Mutating a nanobody against a ParE-like toxin

The surface covered by this nanobody is a patch of beta strands and adjoining loops on a ParE-like toxin, part of a type II ParDE toxin-antitoxin system from Actinomycetes. Much of the patch is hydrophobic, with histidines and charged side chains among the nonpolar ones. All structures and binding effects described here were predicted by computation, and experiments might show something different.

Target sequence: MTEWTWEYVPDAEQVVGNMAPEIKHDVERLAQGLADAAAVRHLGDAPVAESGVSRLFNHAEGRLILWYMEHRHLRLVFVVRVQYWPVTDEW

Starting nanobody sequence: EVQLVESGGGLVQAGGSLRLSCAASGSDISRSWTGWYRQAPGKQRVVVASITRLGKLVYSNSVKGRFTISRDNAKNTVYLQMNSLKPEDTAVYYCWLKTVRFTEYWGQGTQVTVSS

Predicted starting complex, target first:
């Protein structure tokens, strides 16, 4: 079992800096879940791929969409974009 | 214009130690993912050790406990301390850097040869 972690890319300010603390906490929980899932999928040492980075994925849960990539050689999930859809059905 | 220059390779007897250095220019290693890969003759290049931007250290199973990766941000240099060297560690070792724009850079490599 190999631990995976995650990082905002380029940094937290650019990815979630405008979000309320509660939303940031939800993003962190989801990001850790993505890292944990990647750890289960990617056991052992990886054969070398050119960059080691995956294509861009998304994970939608509730009113959040996390856009992320996986880098197997770093055992790392890159969270590169987060979208949040507030409940605004009134115009 | 990012350049990575490795040094410290050479010939060493099994059980010995070497320290590899990778001096970076044109990019700040403290804001990048960095690491070491190696390629033995006739084999694919494989990851040896890496450092994430936040300082997490990652090692391949074959070197864990024997190798230590580190960096000195003030010198913009990444190191690989290799102890308890074995003949199977014989390879060309490459320094690697990836920026937050996902551009990768490689050094020219330094030969490490471990004799029995």
């Amino acid at each position: 079992m190999t631990e995976w972690t995650w990082e905002y890319v380029p940094d937290a300010e650019q990815v979630v800096g405008n979000m309320a603390p509660e939303i940031k906490h939800d993003v962190e929980r989801l990001a850790q879940g993505l890292a944990d899932a990647a750890a289960v999928r990617h056991l052992g040492d990886a054969p070398v791929a050119e960059s080691g980075v995956s294509r861009l994925f998304n994970h939608a849960e509730g009113r959040l969409i996390l856009w992320y990539m996986e880098h197997r050689h770093l055992r790392l999930v890159f969270v590169v974009r987060v979208q949040y859809w507030p409940v605004t059905d009134e115009w | 214009e990012v350049q990575l220059v490795e040094s410290g390779g050479g010939l060493v007897q099994a059980g010995g130690s070497l320290r590899l250095s990778c001096a970076a220019s044109g990019s700040d290693i403290s804001r990048s993912w960095t690491g070491w890969y190696r390629q033995a003759p006739g084999k694919q290049r494989v990851v040896v050790a890496s450092i994430t931007r936040l300082g997490k250290l990652v090692y391949s199973n074959s070197v864990k406990g024997r190798f230590t990766i580190s960096r000195d941000n003030a010198k913009n240099t990444v190191y690989l301390q290799m102890n308890s060297l074995k003949p199977e560690d014989t390879a060309v070792y490459y320094c690697w850097l990836k920026t937050v724009r996902f551009t990768e850079y490689w050094g020219q490599g330094t030969q490490v040869t471990v004799s029995s």

Residues are numbered sequentially along each chain, without an antibody numbering scheme. In the starting model, the nanobody's CDR1 lay against target V9, L74, L76 and F78, while CDR2 met the region around target T5, E7 and R75. CDR3 covered target V9, M69, H71, F78 and V80, and framework residues touched target D45, V48 and H73. Every mutation below was in the nanobody, and each mutant was compared with the current lead, which at first was the starting design.

With L57→T in CDR2, predicted binding was essentially unchanged. Neither leucine nor threonine made steady contact with the target, which may explain the indifference to a smaller, more polar side chain. Nanobody K56 lost its hydrogen bond to the target L74 backbone and nanobody F102 lost contact with target V80, at no evident cost. The mutation was not kept.

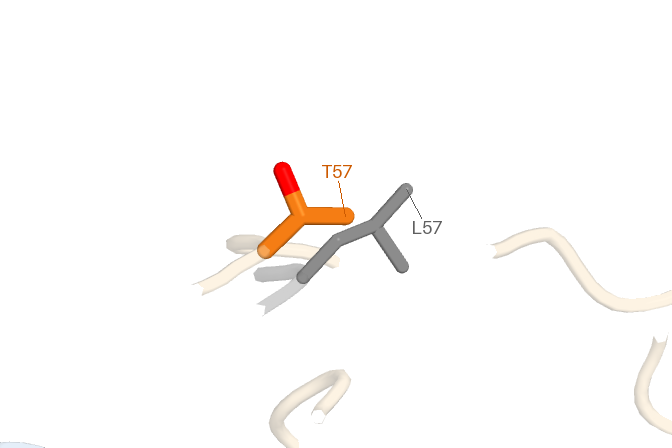
Nanobody L57→T, with no target residue near enough to draw; close-ups show the old side chain in gray, the new one in orange and target residues in blue. The close-ups each come from a single predicted structure, whose polar contacts are dashed; the text follows the consensus of the predictions, so the two can differ.

The mutant combining K56→F in CDR2 and V100→A in CDR3 ranked far lower and was dropped. K56 had hydrogen-bonded to target T5 and the backbone of target L74 and R75, while V100 had rested against target V9. Phenylalanine cannot donate those bonds, and alanine offers less surface for packing. The mutant could not be placed reliably on the target, and either mutation might have been responsible.

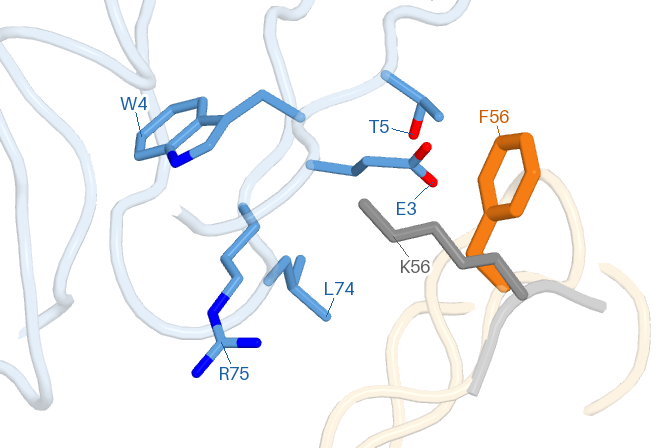
Nanobody K56→F, overlaid on the earlier design's pose, with target E3, W4, T5, L74 and R75.

K98→F in CDR3 improved predicted binding. The lysine had lain against target H71 alone, whereas phenylalanine kept that contact and also reached target V53 and F78. Nanobody W33 gained packing against target E7 as well. An aromatic ring probably suited this largely nonpolar site better than a flexible, charged chain. This mutant became the current lead.

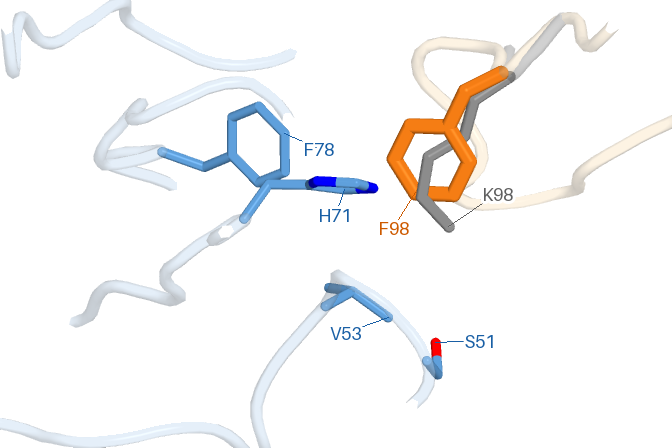
Nanobody K98→F with target S51, V53, H71 and F78.

Computed binding went down sharply for R53→N together with K56→M, both in CDR2. In the lead, R53 formed a salt bridge with target E7 and hydrogen bonds to the backbone of target Y8 and P10. K56 bonded to target T5 and the backbone of target E3, L74 and R75. Asparagine is short and neutral, and methionine lacks lysine's amino group, so both polar networks were plausibly disrupted. No dependable binding mode emerged, and the pair was discarded.

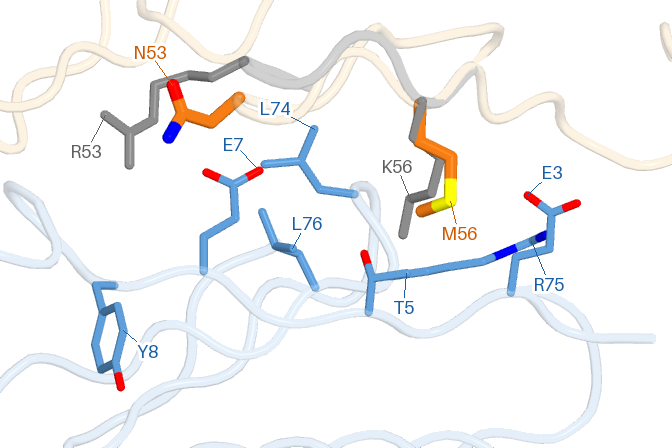
Nanobody R53→N and K56→M, overlaid on the earlier design's pose, with target E3, T5, E7, Y8, L74, R75 and L76.

The pairing of S50→V in CDR2 with E104→D in CDR3 was predicted to be advantageous. Serine had only grazed target H73 and L74, but valine settled against L74, a natural partner for a small hydrophobic side chain. At position 104, neither the lead's glutamate nor the new aspartate held a steady contact. The valine was therefore the likelier contributor, though the pair did not separate the effects. Both mutations joined F98 in the current lead.

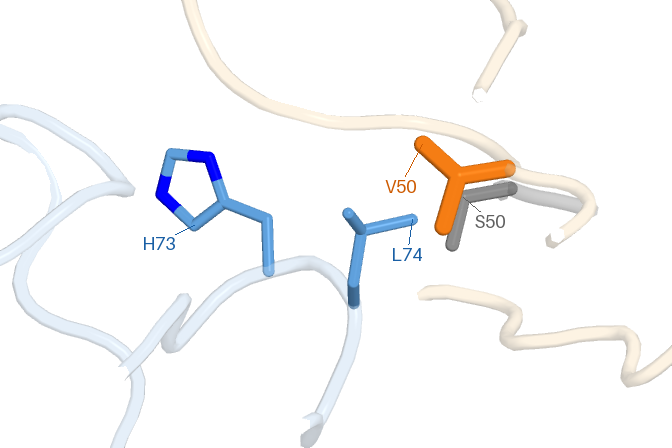
Nanobody S50→V with target H73 and L74.

A mutant carrying R53→P and F98→I was predicted to bind much worse and was set aside. Proline could supply none of the arginine's bonds to target E7, Y8 and P10, and it restricts the loop backbone. Isoleucine replaced the ring that had spanned target V53, H71 and F78. The modelled placement was uncertain, so these remained possible causes only.

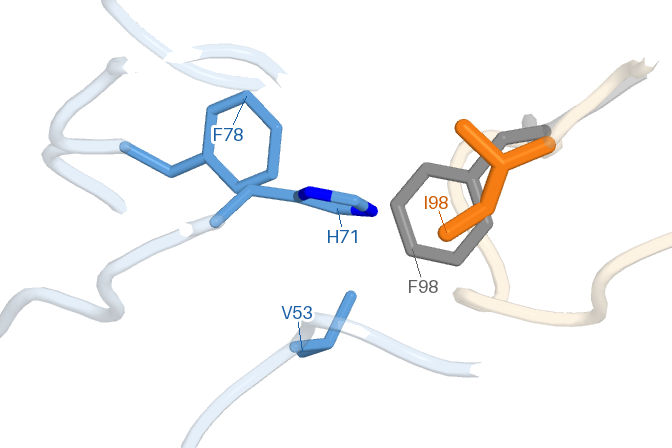
Nanobody F98→I with target V53, H71 and F78.

L54→K in CDR2 was predicted to be tolerated, ranking about level with the lead. Like the leucine, the lysine lay against target E7, but it formed no salt bridge despite their opposite charges. Nanobody W33 also lost its hydrogen bond to that glutamate. The lead stayed as it was.

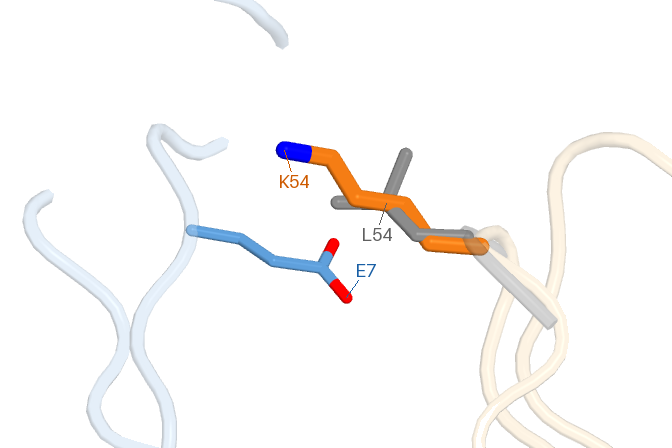
Nanobody L54→K with target E7.

Predicted binding was reduced when L54→M was combined with F102→L in CDR3. Methionine preserved the contact with target E7. F102 had covered target V9, M69, F78 and V80, whereas leucine reached only M69 and F78. Nanobody V100 also lost contact with target V9, and nanobody W33 lost its bond to target E7. Thinner coverage of the hydrophobic patch was a plausible cause, and neither mutation was kept.

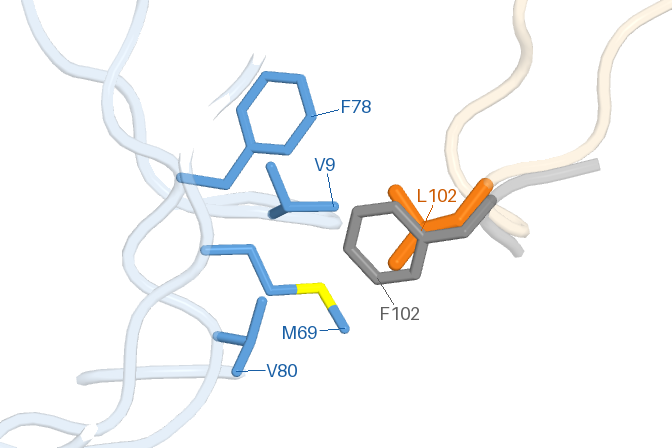
Nanobody F102→L with target V9, M69, F78 and V80.

The CDR2 mutations I51→D and L57→F together ranked far below the lead and were rejected. Position 51 only brushed target L74 before and after, and position 57 gave up a marginal contact with target T2. Elsewhere, nanobody K56 lost bonds to target T5 and L74, and nanobody V46 left target V48, while nanobody T52 gained contact with target L76. Position 51 usually points into a nanobody's core, so a charge there may have disturbed the support for CDR2.

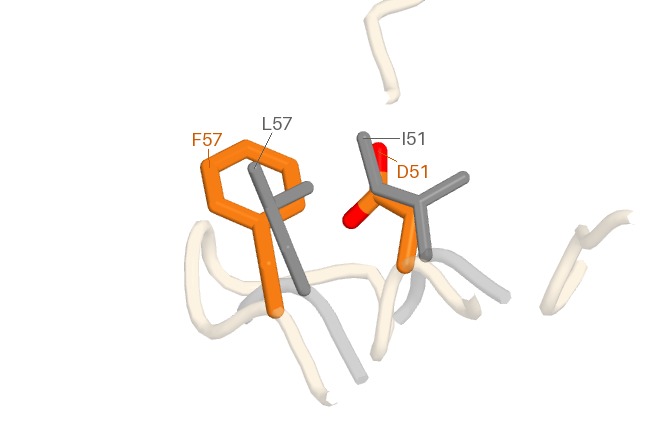
Nanobody I51→D and L57→F, with no target residue near enough to draw.

On its own, F102→L was predicted to be strongly damaging. Leucine again held target M69 and F78 but fell short of V9 and V80. With no accompanying mutation, the loss could be assigned to this position, where hydrophobicity without the ring's breadth was apparently insufficient. The contacts did not explain why the drop exceeded that seen alongside L54→M. The lead kept F102.

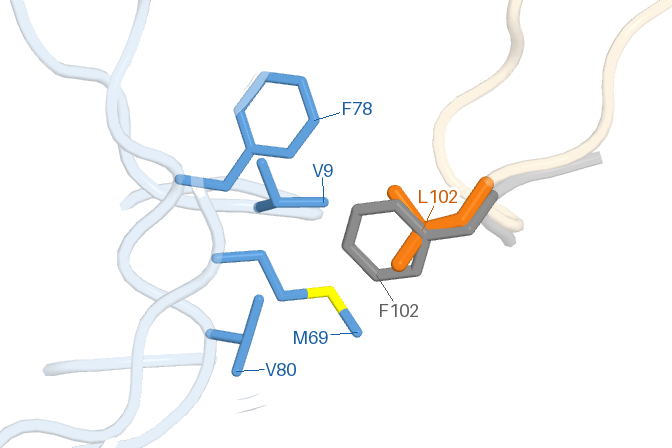
Nanobody F102→L, as a single mutation, with target V9, M69, F78 and V80.

R53→Y with F102→R made computed binding go down steeply. Tyrosine removed the positive charge that had paired with target E7, while arginine brought a charge to the position facing nonpolar target V9, M69, F78 and V80. Either mismatch could have mattered, but the mutant had no trustworthy pose to inspect. It was not carried forward.

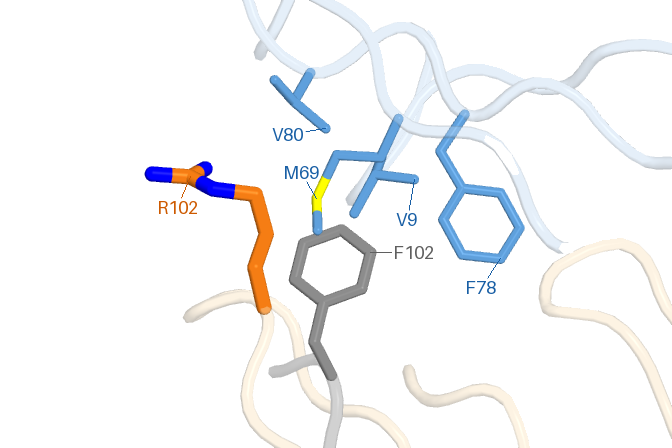
Nanobody F102→R with target V9, M69, F78 and V80.

The single mutant F98→V ranked much lower than the lead. Valine scarcely reached target H71 and lost target V53 and F78 altogether. Nanobody F102 picked up target V53 and nanobody T52 engaged target E7 and L76, while nanobody K56 and V100 lost contacts with target E3 and P10, respectively. A short, branched side chain seemed unable to fill the ring's space, and F98 was retained.

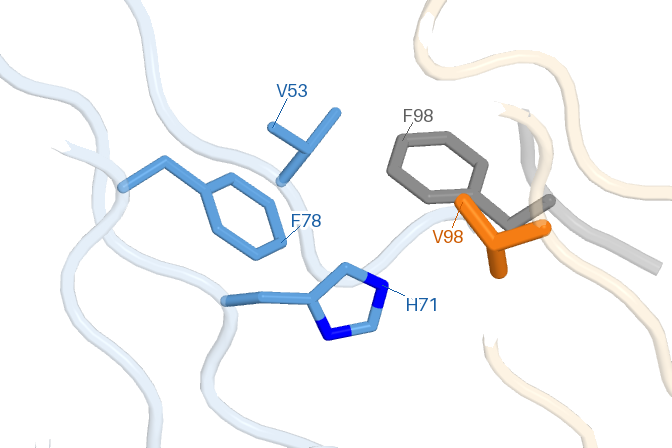
Nanobody F98→V with target V53, H71 and F78.

For F102→Y, predicted binding was greatly reduced, and the mutation was dropped. Tyrosine differs from phenylalanine only by a hydroxyl, yet the mutant could not be positioned with confidence. Among target V9, M69, F78 and V80, that hydroxyl may have lacked room or a hydrogen-bonding partner. Taken with the leucine result, this suggested that the site needed both the size and the nonpolar character of phenylalanine.

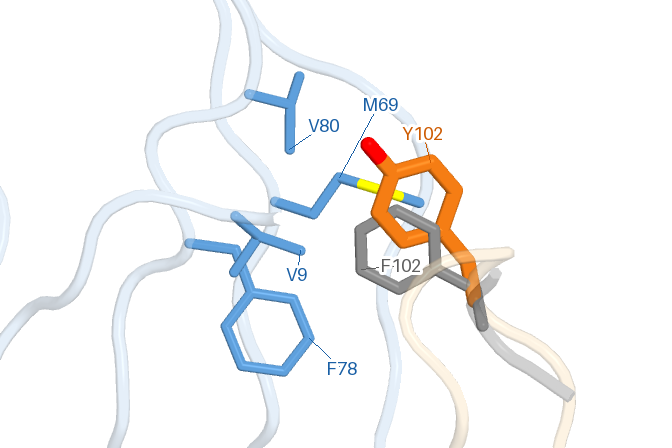
Nanobody F102→Y with target V9, M69, F78 and V80.

Combining W33→P in CDR1 with I51→T gave a mutant predicted to bind far worse. The tryptophan had hydrogen-bonded to target E7 and lain across E7, V9, L74, L76 and F78, of which proline retained only V9 and F78. Position 51 still just skimmed target L74. The nanobody shifted, and its R53 lost the bonds to target E7 and Y8, although its R31 and Y37 found target D11 and S51, respectively. Losing the broad indole ring was a likely cause, but it was not tested alone. Neither mutation was adopted.

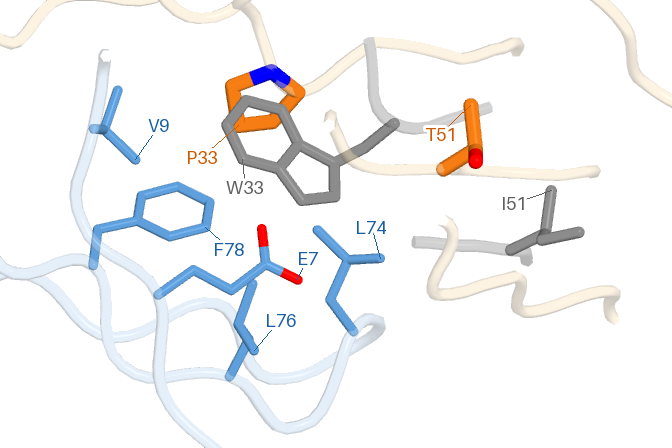
Nanobody W33→P and I51→T with target E7, V9, L74, L76 and F78.

V50→I ranked lower than the lead. Isoleucine kept the contact with target L74 and added target H73, but nanobody framework residue V47 lost its own contact with that histidine. The extra carbon may have crowded the site, so that one contact merely displaced another. Valine stayed.

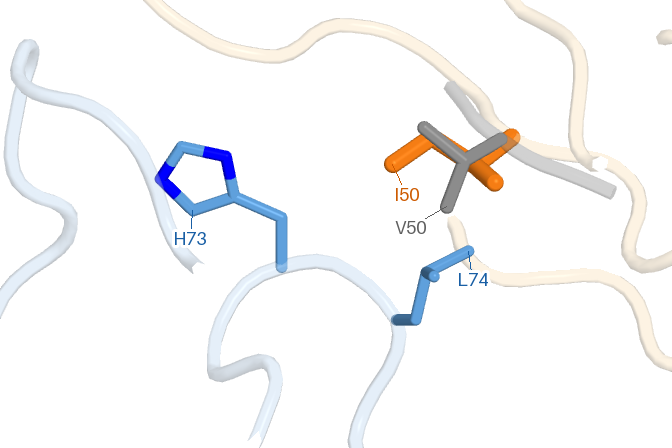
Nanobody V50→I with target H73 and L74.

The reversion V50→S, made together with F102→L, was predicted to be damaging. Serine traded packing against target L74 for a hydrogen bond to the target H73 backbone. Leucine once more missed target V9 and V80, and nanobody V46 lost contact with target V48. Since F102→L alone had produced a larger drop, this result could not be counted against the serine. The lead was unchanged.

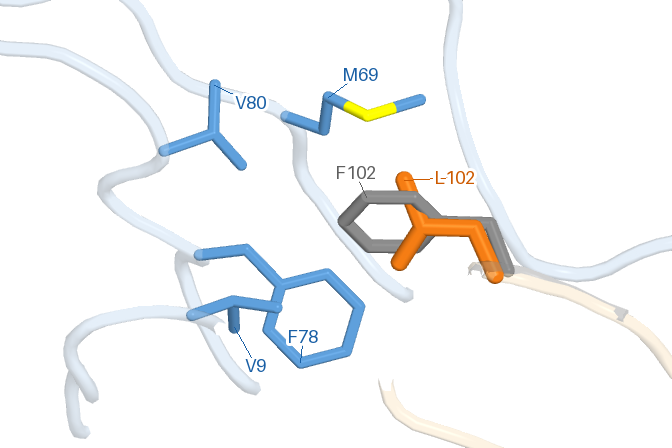
Nanobody F102→L with target V9, M69, F78 and V80.

Computed binding went far down with R53→Q plus W96→D in CDR3. Glutamine can form hydrogen bonds but cannot replace the arginine's salt bridge to target E7. Aspartate put a small, charged group where tryptophan had covered target H71 and L74. The resulting complex was too uncertain to apportion the loss, and the pair was abandoned.

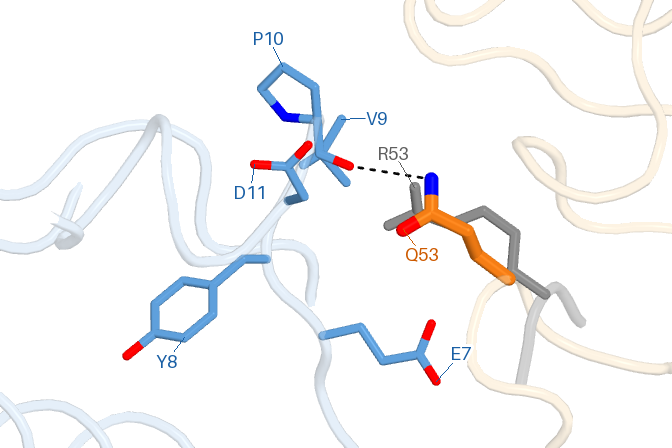
Nanobody R53→Q with target E7, Y8, V9, P10 and D11.

T52→N in CDR2 and F98→Y were together predicted to be tolerated, with little change in rank. Asparagine, like threonine, made only glancing contacts near target E7 and L76. Tyrosine stayed against target H71 and F78 but lost V53, suggesting that a ring preserved much of the useful packing. Nanobody K56 lost its bonds to target T5, L74 and R75, and the contacts did not reveal why this cost so little. The mutant did not replace the lead.

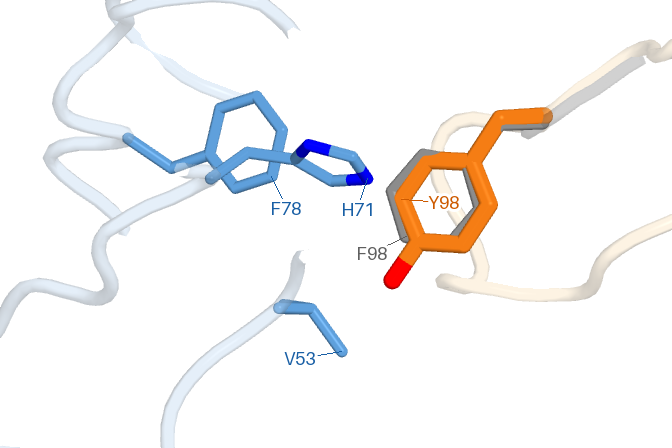
Nanobody F98→Y with target V53, H71 and F78.

The mutant with I29→F in CDR1 and L54→K ranked higher and became the current lead. Position 29 had no steady target contact with either side chain, and K54 lay against target E7 as leucine had. Nanobody R31 gained a salt bridge to target D11 and the backbone of nanobody L57 gained a hydrogen bond to target T2, while nanobody W33 lost its bond to target E7. Because L54→K alone had been neutral, the gain probably involved F29, perhaps through a reshaping of CDR1, either independently or in concert with K54.

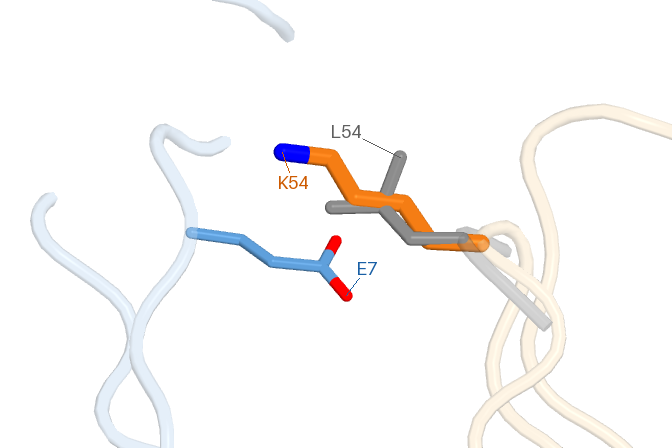
Nanobody L54→K with target E7.

That mutant was the best design overall, carrying I29→F, S50→V, L54→K, K98→F and E104→D. It ranked far higher than the starting nanobody, and its interface was predicted with confidence.

Final nanobody sequence: EVQLVESGGGLVQAGGSLRLSCAASGSDFSRSWTGWYRQAPGKQRVVVAVITRKGKLVYSNSVKGRFTISRDNAKNTVYLQMNSLKPEDTAVYYCWLFTVRFTDYWGQGTQVTVSS

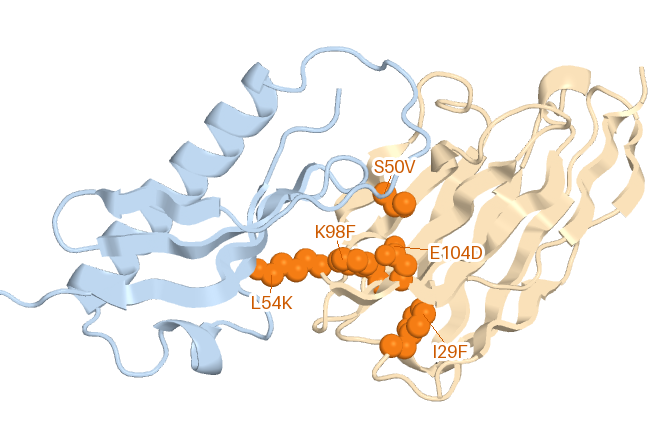
The whole final complex, with the target in pale blue, the nanobody in pale orange and side chains that differ from the start as orange spheres.

Against this target, the predictions favor aromatic coverage of the hydrophobic patch. The clearest preferences were for phenylalanine at nanobody position 102, over target V9, M69, F78 and V80, and a ring at nanobody position 98, against target H71 and F78. Leucine and tyrosine are best avoided at 102 and valine at 98, where tyrosine was tolerated in a double mutant. Nanobody W33 and W96 extended the coverage to target L74 and appear worth keeping, though each was replaced only alongside another mutation. At nanobody position 50, beside target L74, the predictions favor valine over the bulkier isoleucine.

Around the patch, the predictions favor long, basic side chains, with nanobody R53 paired with target E7 and nanobody K56 reaching target T5 and the nearby backbone. Every mutant that replaced either ranked far lower, although all carried a second mutation. The same caveat applies to nanobody I51, where polar replacements appear risky despite minimal target contact. Nanobody positions 52, 54 and 57 accepted some variation, and the predictions favor keeping F29 with K54, a combination that came with a salt bridge from nanobody R31 to target D11.